# Designing a minibinder for a loop-rich site on an ester cyclase

The site on this ester cyclase poses a mixed chemical problem. A phenylalanine and a proline offer nonpolar surface, but they lie among aspartates and small polar residues, many of them in loops. A binder has to cover the former without stripping water from the latter and leaving them unpartnered.

Target sequence: MSTANNKRLMKRFVEFINTSSEVLSKELIATEAKFFVPGQKEPLEGPTGYLNIINMMRSGFSDIQWELEDMVAEDNQIAARFTMRGTHDGLFFNVPATFRTIEVKAVNFYKFYNDQIIEEFGQPDLLNLLQQIGALPSMN

Starting minibinder, 67 residues: SLSFSERFDIILEHLKKLKRMGIKKSRESQEQMVGAYMEAEDIEPPPNPTPEEVRAILAELLRRVNA

Structure prediction before any mutation:
């Protein structure tokens, strides 16, 4: 399994998360993959688990899109930088819709096995997200 | 602060965008969205809309989206 192949899989993964494709989820995500998200003690699992993560975000930001900005690959891992953009049009962390737009950075780590993702540790900039929708004060 | 008309237009343009992207939002979510944004602290009178008024506002928004 090459780093070039893993980078190609990441680009297909971006297509999956931007479309919520069930077909791509089953192709790209291992059945027992573990997805670690901030604020949750137990990971979400498999293709269904990742779709639930996406749907959580879309419940607050129906039009959310992820832009892959950069990635570094070594062995079976990729570190990827994303920008998330959307409109706050639904309840999110108990904050009702504000119609503010967000532009929030994230850095995520992925592990690959047999041309599938087996693990993700996700770190979106939730502080900045909450500041952008007015739930927390801005930092100067 | 934004007027009722300005907030209505913001919601309208957003719903048109979602339609162009093929994104569906449940009727309940649409009502919550309208109610929350029309309730915003900066809005001038009239008072916060009732659930029935929210449904009426959404119905007009959807008529314009589908026109």
């Amino acid at each position: 399994m090459s780093t070039a192949n893993n980078k190609r899989l990441m680009k297909r993964f971006v297509e999956f998360i931007n479309t919520s494709s069930e077909v791509l989820s089953k192709e790209l995500i291992a059945t027992e993959a573990k997805f670690f998200v901030p604020g949750q003690k137990e990971p979400l699992e498999g293709p269904t688990g990742y779709l639930n993560i996406i749907n959580m975000m879309r419940s607050g930001f129906s039009d959310i899109q992820w832009e892959l900005e950069d990635m570094v690959a070594e062995d079976n891992q990729i570190a990827a930088r994303f920008t998330m953009r959307g409109t706050h049009d639904g309840l999110f962390f108990n904050v009702p819709a504000t119609f503010r737009t967000i532009e929030v950075k994230a850095v995520n780590f992925y592990k690959f096995y047999n041309d599938q993702i087996i693990e993700e540790f996700g770190q979106p900039d939730l502080l900045n997200l909450l500041q952008q929708i007015g739930a927390l004060p801005s930092m100067n | 602060s934004l007027s009722f008309s300005e907030r209505f237009d913001i919601i309208l343009e957003h719903l048109k965008k979602l339609k162009r992207m093929g994104i569906k939002k449940s009727r309940e979510s649409q009502e919550q969205m309208v109610g929350a944004y029309m309730e915003a602290e900066d809005i001038e009178p009239p008072p916060n809309p009732t659930p029935e008024e929210v449904r009426a506002i959404l119905a007009e928004l959807l008529r314009r989206v589908n026109a």

All structures and effects described here come from computation, not from experiment. Each round alters the best binder so far, called the reference, and is compared with it. Residues belong to the binder unless identified as the target's.

## Round 1: L18N

L18, in helix 1, rests against target S62 and D63. In our computational screen, L18N is predicted to weaken binding greatly, and the reference stands. No reliable binding mode emerges, which suggests that leucine's nonpolar bulk matters even beside polar target residues.

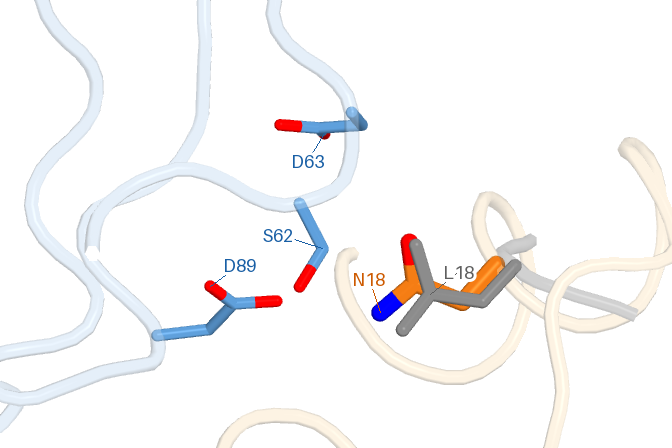
L18N overlaid on the reference pose near target S62, D63 and D89, with the old side chain gray, the new one orange and target residues blue. Throughout, dashed lines are the polar contacts of just the one model drawn; the text counts only contacts that most of the models share.

## Round 2: E39F

E39, in helix 2, has no lasting contact with the target. It seems that E39F is favorable to predicted binding, and it enters the reference. The phenylalanine makes no steady contact either, so the interface does not explain the gain.

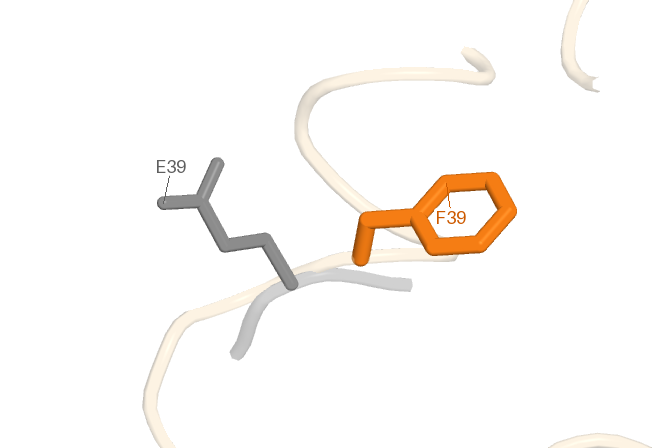
E39F, with no target residue near enough to draw.

## Round 3: I10Y, I11L, H14Y and Y37L

In helix 1, I10 and I11 touch target F99, while H14 meets target T87, D89 and F99 and hydrogen-bonds to that aspartate. Y37, in helix 2, covers target T98 and F99. Once I10Y, I11L, H14Y and Y37L are made, the modelled interaction is undermined, and the set is dropped.

All four new residues reach target F99, and Y14 keeps the hydrogen bond while also touching target D63. However, L37 misses target T98, and the binder's K25 loses its bonds to target D89. These losses may outweigh the new packing, though no single substitution can be blamed.

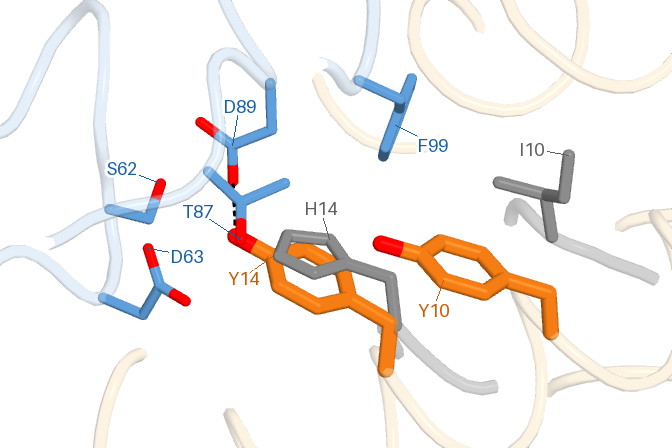
H14Y and I10Y with target S62, D63, T87, D89 and F99.

## Round 4: Y37R

Y37 lays its ring against target T98 and F99. The predicted outcome of Y37R is a large loss of binding, so tyrosine stays. The variant cannot be placed with confidence; a flexible, charged side chain is probably a poor replacement for a ring beside the target's phenylalanine.

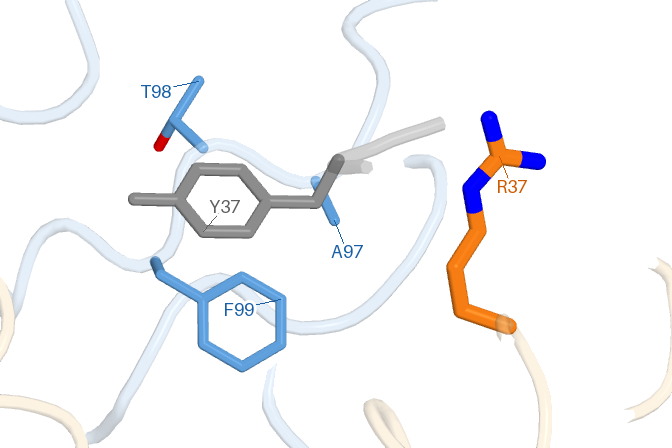
Y37R overlaid on the reference pose near target A97, T98 and F99.

## Round 5: A36G

In the current reference, A36 of helix 2 only grazes target P96 and A97. A36G is predicted to weaken binding sharply and is discarded. No dependable complex results. So light a contact hardly explains the loss, but glycine may also loosen the helix that presents M33 and Y37.

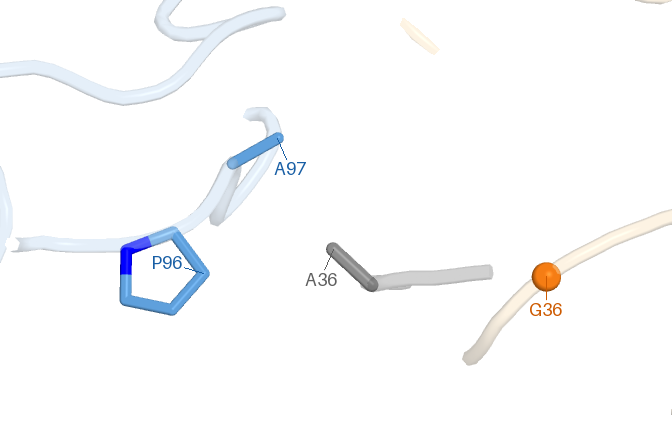
A36G overlaid on the reference pose near target P96 and A97.

## Round 6: L18T

L18T puts a shorter, hydroxyl-bearing residue where leucine meets target S62 and D63. The substitution seems highly unfavorable to computed binding, and leucine remains. As with asparagine, the binder finds no convincing position. Threonine probably fills the space poorly, and its β-branching is less suited to a helix.

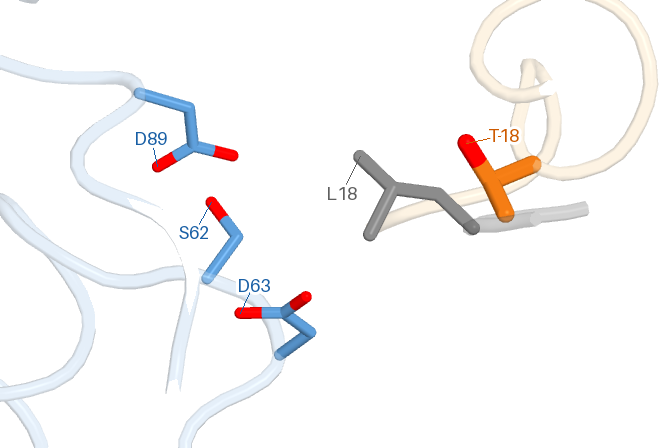
L18T overlaid on the reference pose near target S62, D63 and D89.

## Round 7: H14F, L18E, M21N and K25I

H14 bonds to target D89, while L18 and M21 of helix 1 lean on target D63. The loop residue K25 hydrogen-bonds to target S62 and the backbone of target D89, and forms a salt bridge with that aspartate. Once H14F, L18E, M21N and K25I are made, the predicted interaction is severely undermined, and none is kept.

The docking becomes uncertain. Plausibly, removing the partners of target D89 and adding negative charge near target D63 both hurt, but their effects cannot be separated here.

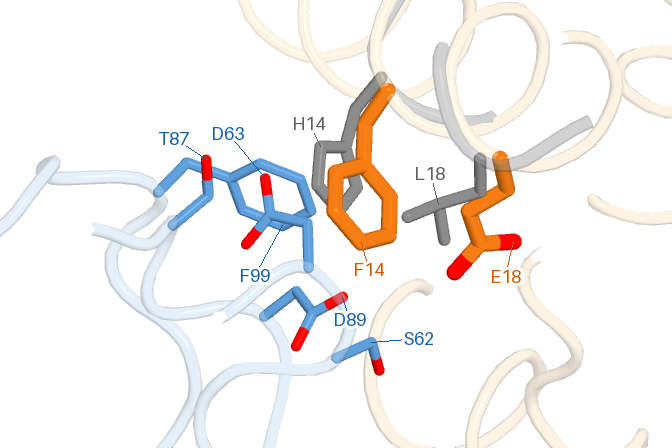
H14F and L18E overlaid on the reference pose near target S62, D63, T87, D89 and F99.

## Round 8: H14Y

H14Y alone enlarges the ring that sits among target T87, D89 and F99. The computed outcome is a large loss of binding, and histidine is retained. No trustworthy arrangement is found, perhaps because tyrosine crowds the site. Y14 does dock in round 3, so its fit appears to depend on the accompanying substitutions.

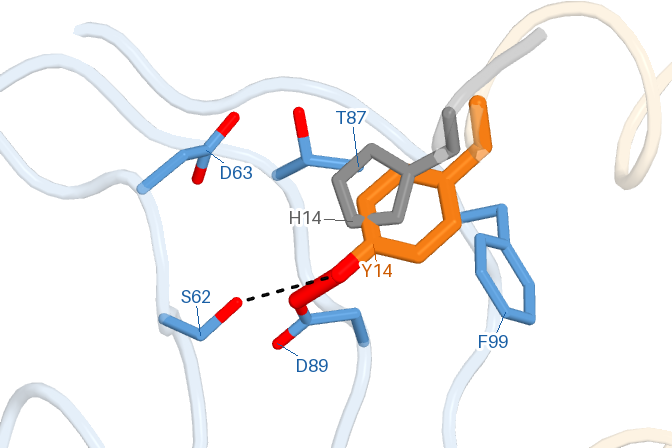
H14Y with target S62, D63, T87, D89 and F99.

## Round 9: K25H

K25 links the binder's loop to target S62 and D89. In our screen, K25H is predicted to leave binding about unchanged, and the reference keeps lysine. Histidine preserves the hydrogen bond to target S62 but gives up the bonds to target D89, and L18 loses its contact with the serine. The salt bridge thus appears dispensable when another polar link remains.

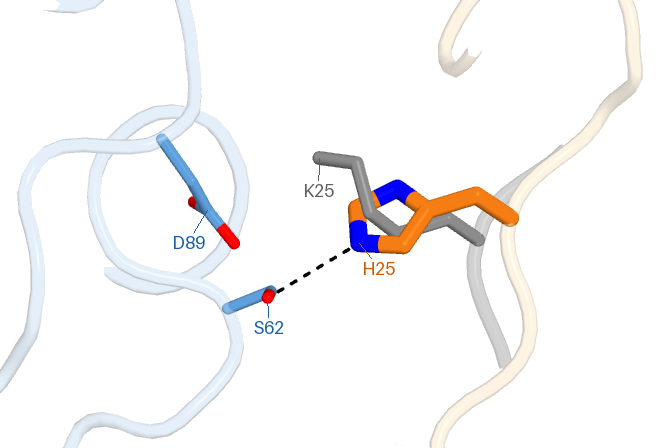
K25H with target S62 and D89.

## Round 10: M33P

M33 extends from helix 2 onto target D89 and F99. It seems that M33P, placed in the reference, is very unfavorable to predicted binding, and it is set aside. The model yields no secure complex. Proline lacks both methionine's reach and a backbone NH, so it likely removes packing and distorts the helix.

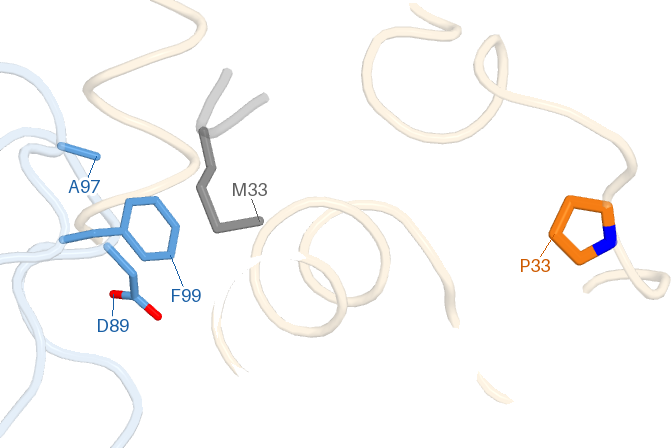
M33P overlaid on the reference pose near target D89, A97 and F99.

## Round 11: L18R

L18R brings a positive charge to the position touching target S62 and D63. Once it is made, the modelled interaction is badly undermined, and leucine stays. Although arginine could in principle pair with the aspartate, no credible binding mode appears. Together with asparagine and threonine, this suggests that leucine's shape and nonpolar character count for more than polar complementarity.

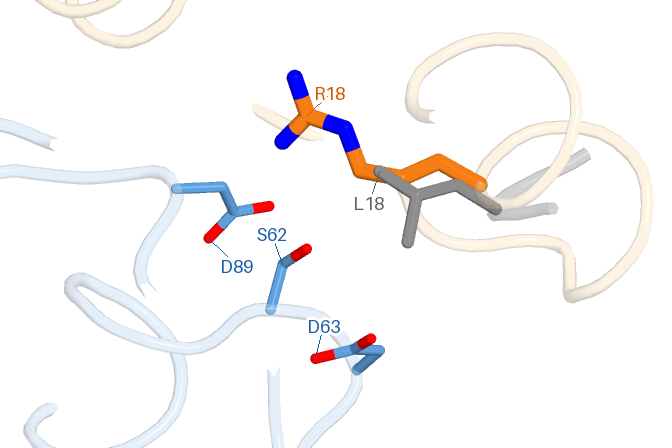
L18R with target S62, D63 and D89.

## Round 12: Q30M

Q30, in helix 2, makes no persistent target contact. The predicted outcome of Q30M is a gain in binding, and the variant becomes the reference. M30 does not engage the target either, but A36 now settles against target P96. Methionine may act indirectly, by steadying or repositioning the helix.

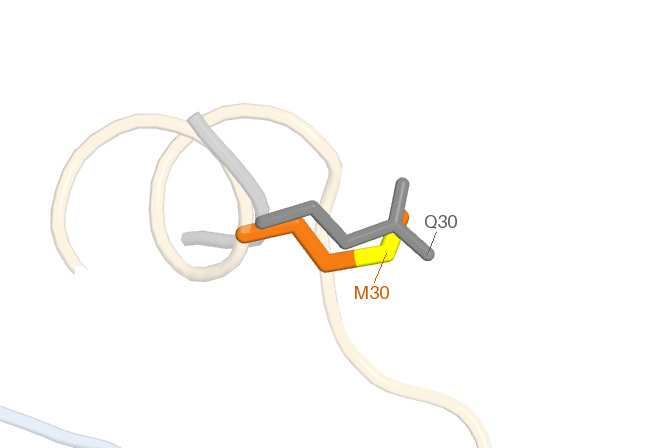
Q30M, with no target residue within drawing range.

## Round 13: H14L

H14 combines packing on target T87, D89 and F99 with a hydrogen bond to the aspartate. H14L is predicted to weaken binding greatly and is not adopted.

Leucine touches the same residues but cannot make the bond. K25 also loses its hold on the backbone of target D89, and I23 leaves target D63, although M21 gains target Q65. Covering a carboxylate without offering it a partner is the likely cost.

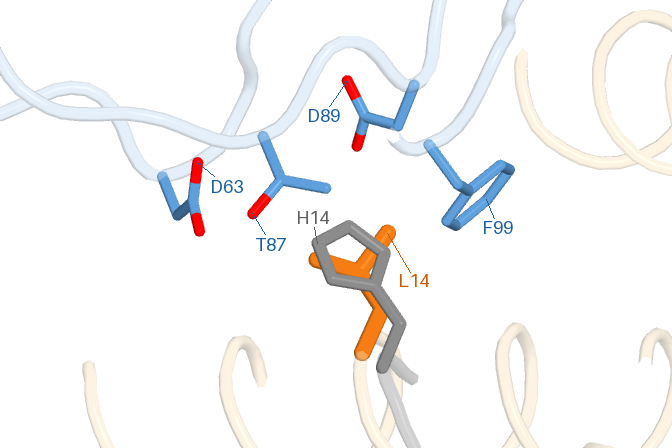
H14L with target D63, T87, D89 and F99.

## Round 14: I43A

I43 lies in a binder loop, without stable target contact. I43A seems favorable to computed binding and is carried forward. Alanine likewise stays off the interface, and the contacts offer no reason for the improvement.

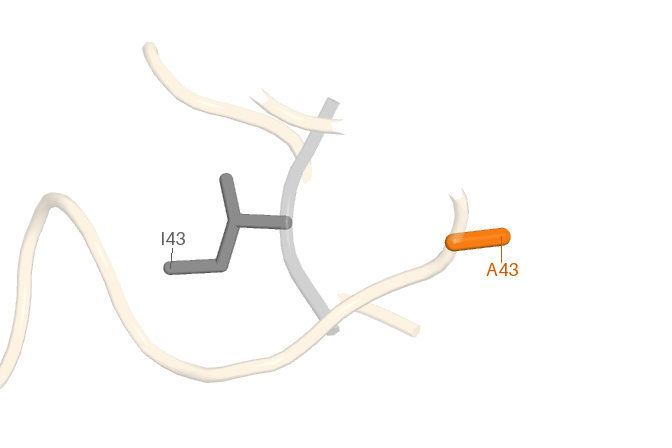
I43A, with the old binder overlaid on the new pose and no target residue near enough to draw.

## Round 15: I10E, I11M, K17Q and A36S

I10 and I11 contact target F99, K17 of helix 1 forms a salt bridge with target D63, and A36 meets target P96. Once I10E, I11M, K17Q and A36S are made, the predicted interaction is strongly undermined, leaving the reference unchanged.

E10, M11 and S36 keep their partners, but Q17 and M21 both lose target D63. The missing salt bridge and a carboxylate beside the target's phenylalanine are plausible causes, neither tested alone.

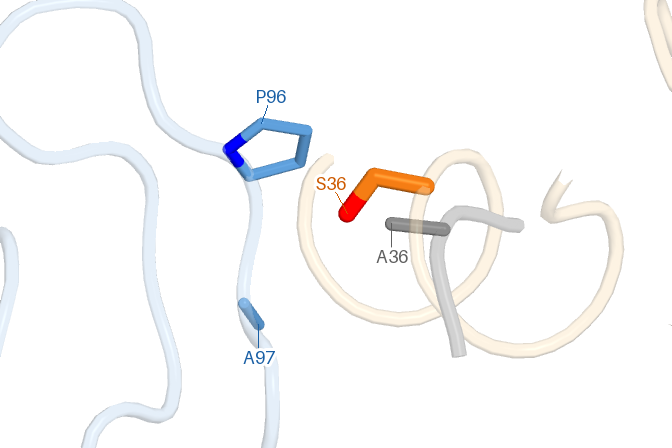
A36S with target P96 and A97.

## Round 16: I11W, H14S, K25Y and M33V

I11, H14 and M33 gather around target F99, and H14, M33 and K25 engage target D89. The computed outcome of I11W, H14S, K25Y and M33V together is a large loss of binding, and all are discarded. No clear binding geometry survives. Enlarging one side chain while shortening two may spoil the fit around the phenylalanine, but individual contributions are unknown.

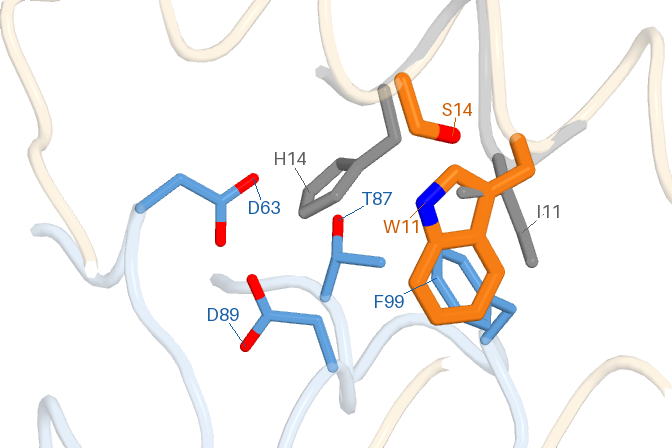
H14S and I11W overlaid on the reference pose near target D63, T87, D89 and F99.

## Round 17: G35K, P45G, P47K and E53Q

G35 is in helix 2, P45 and P47 in a loop, and E53 in helix 3; none touches the target consistently. In our screen, G35K, P45G, P47K and E53Q are together predicted to strengthen binding, and all enter the reference.

The new residues make no steady contacts to explain this. Replacing a helical glycine could stabilize the fold, and a more positive binder could suit the target's aspartates, but the credit belongs to the set.

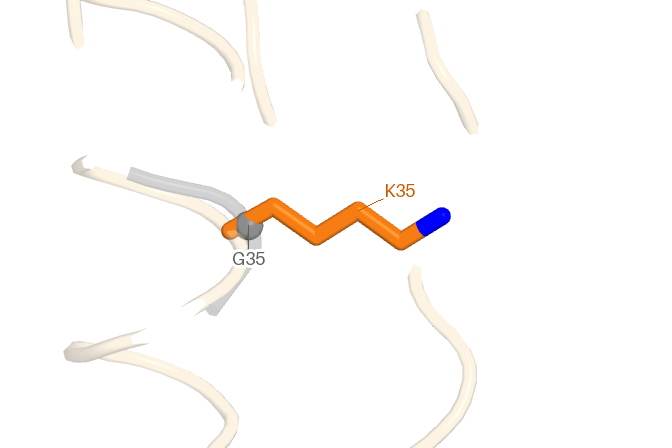
G35K, with no target residue close enough to show.

## Round 18: K25I

K25 bonds to target S62 and D89 in this reference. On its own, K25I seems highly unfavorable to predicted binding, so lysine remains. Isoleucine merely brushes target S62, the binder shifts, and K17 loses its packing against target D63. Since histidine is tolerated, the position probably needs hydrogen bonding more than a full charge.

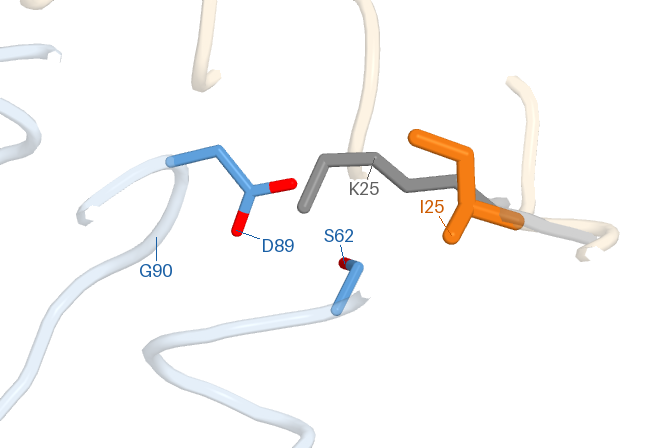
K25I with target S62, D89 and G90.

## Round 19: I10F, K17L, L18F and A36L

I10 touches target F99, K17 and L18 share target D63, and A36 rests on target P96. Once I10F, K17L, L18F and A36L are made, the modelled interaction is severely undermined, and the reference holds. The variant has no well-defined placement. Added bulk may prevent a close approach, and L17 cannot form a salt bridge, though the causes are not isolated.

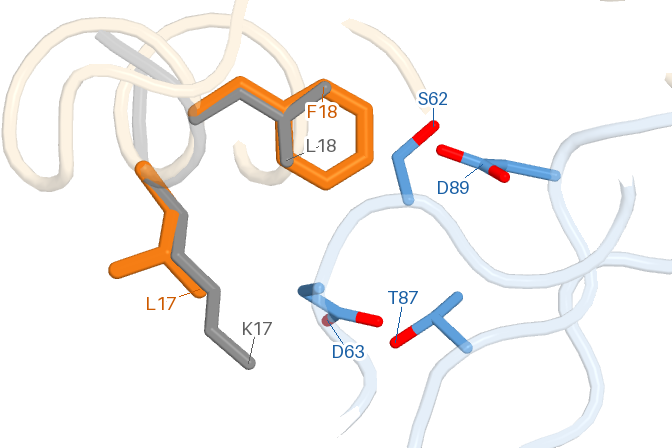
L18F and K17L overlaid on the reference pose near target S62, D63, T87 and D89.

## What the target asks of a binder

The best design is the reference from round 17: SLSFSERFDIILEHLKKLKRMGIKKSRESMEQMVKAYMFAEDAEGPKNPTPEQVRAILAELLRRVNA

It carries Q30M, G35K, E39F, I43A, P45G, P47K and E53Q, and is predicted to bind far better than the start. Its confidently modelled interface has the same contacts as the original.

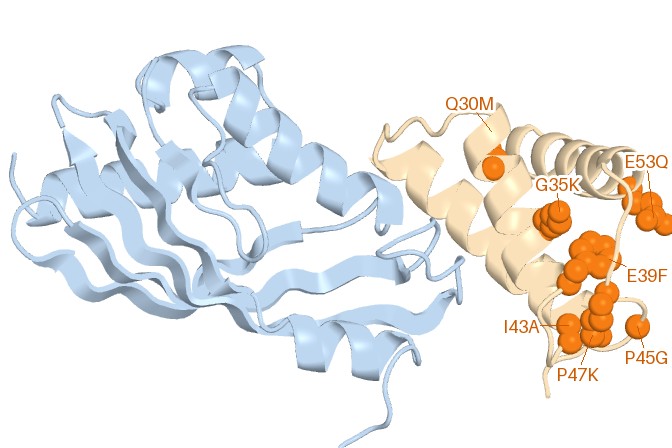
The final complex, with the target pale blue, the binder pale orange and side chains that differ from the start as orange spheres.

The predictions favor a largely nonpolar cluster around target F99, built from I10, I11, M33 and the aromatic Y37, with a small alanine at 36 against target P96. Beside target S62 and D63 they favor leucine at 18, supported by M21 and I23. They also favor polar partners: histidine at 14 for target D89, a hydrogen-bonding lysine or histidine at 25, and lysine at 17 for target D63. The evidence for positions 10, 11, 17 and 21 comes only from combined substitutions, and I23 is untested.

The changes to avoid, according to the predictions, are polar or charged residues at 18, leucine or tyrosine at 14, isoleucine at 25, arginine at 37, and proline at 33 or glycine at 36 in helix 2. What they favor is preserving the contact residues and seeking gains in the scaffold around them.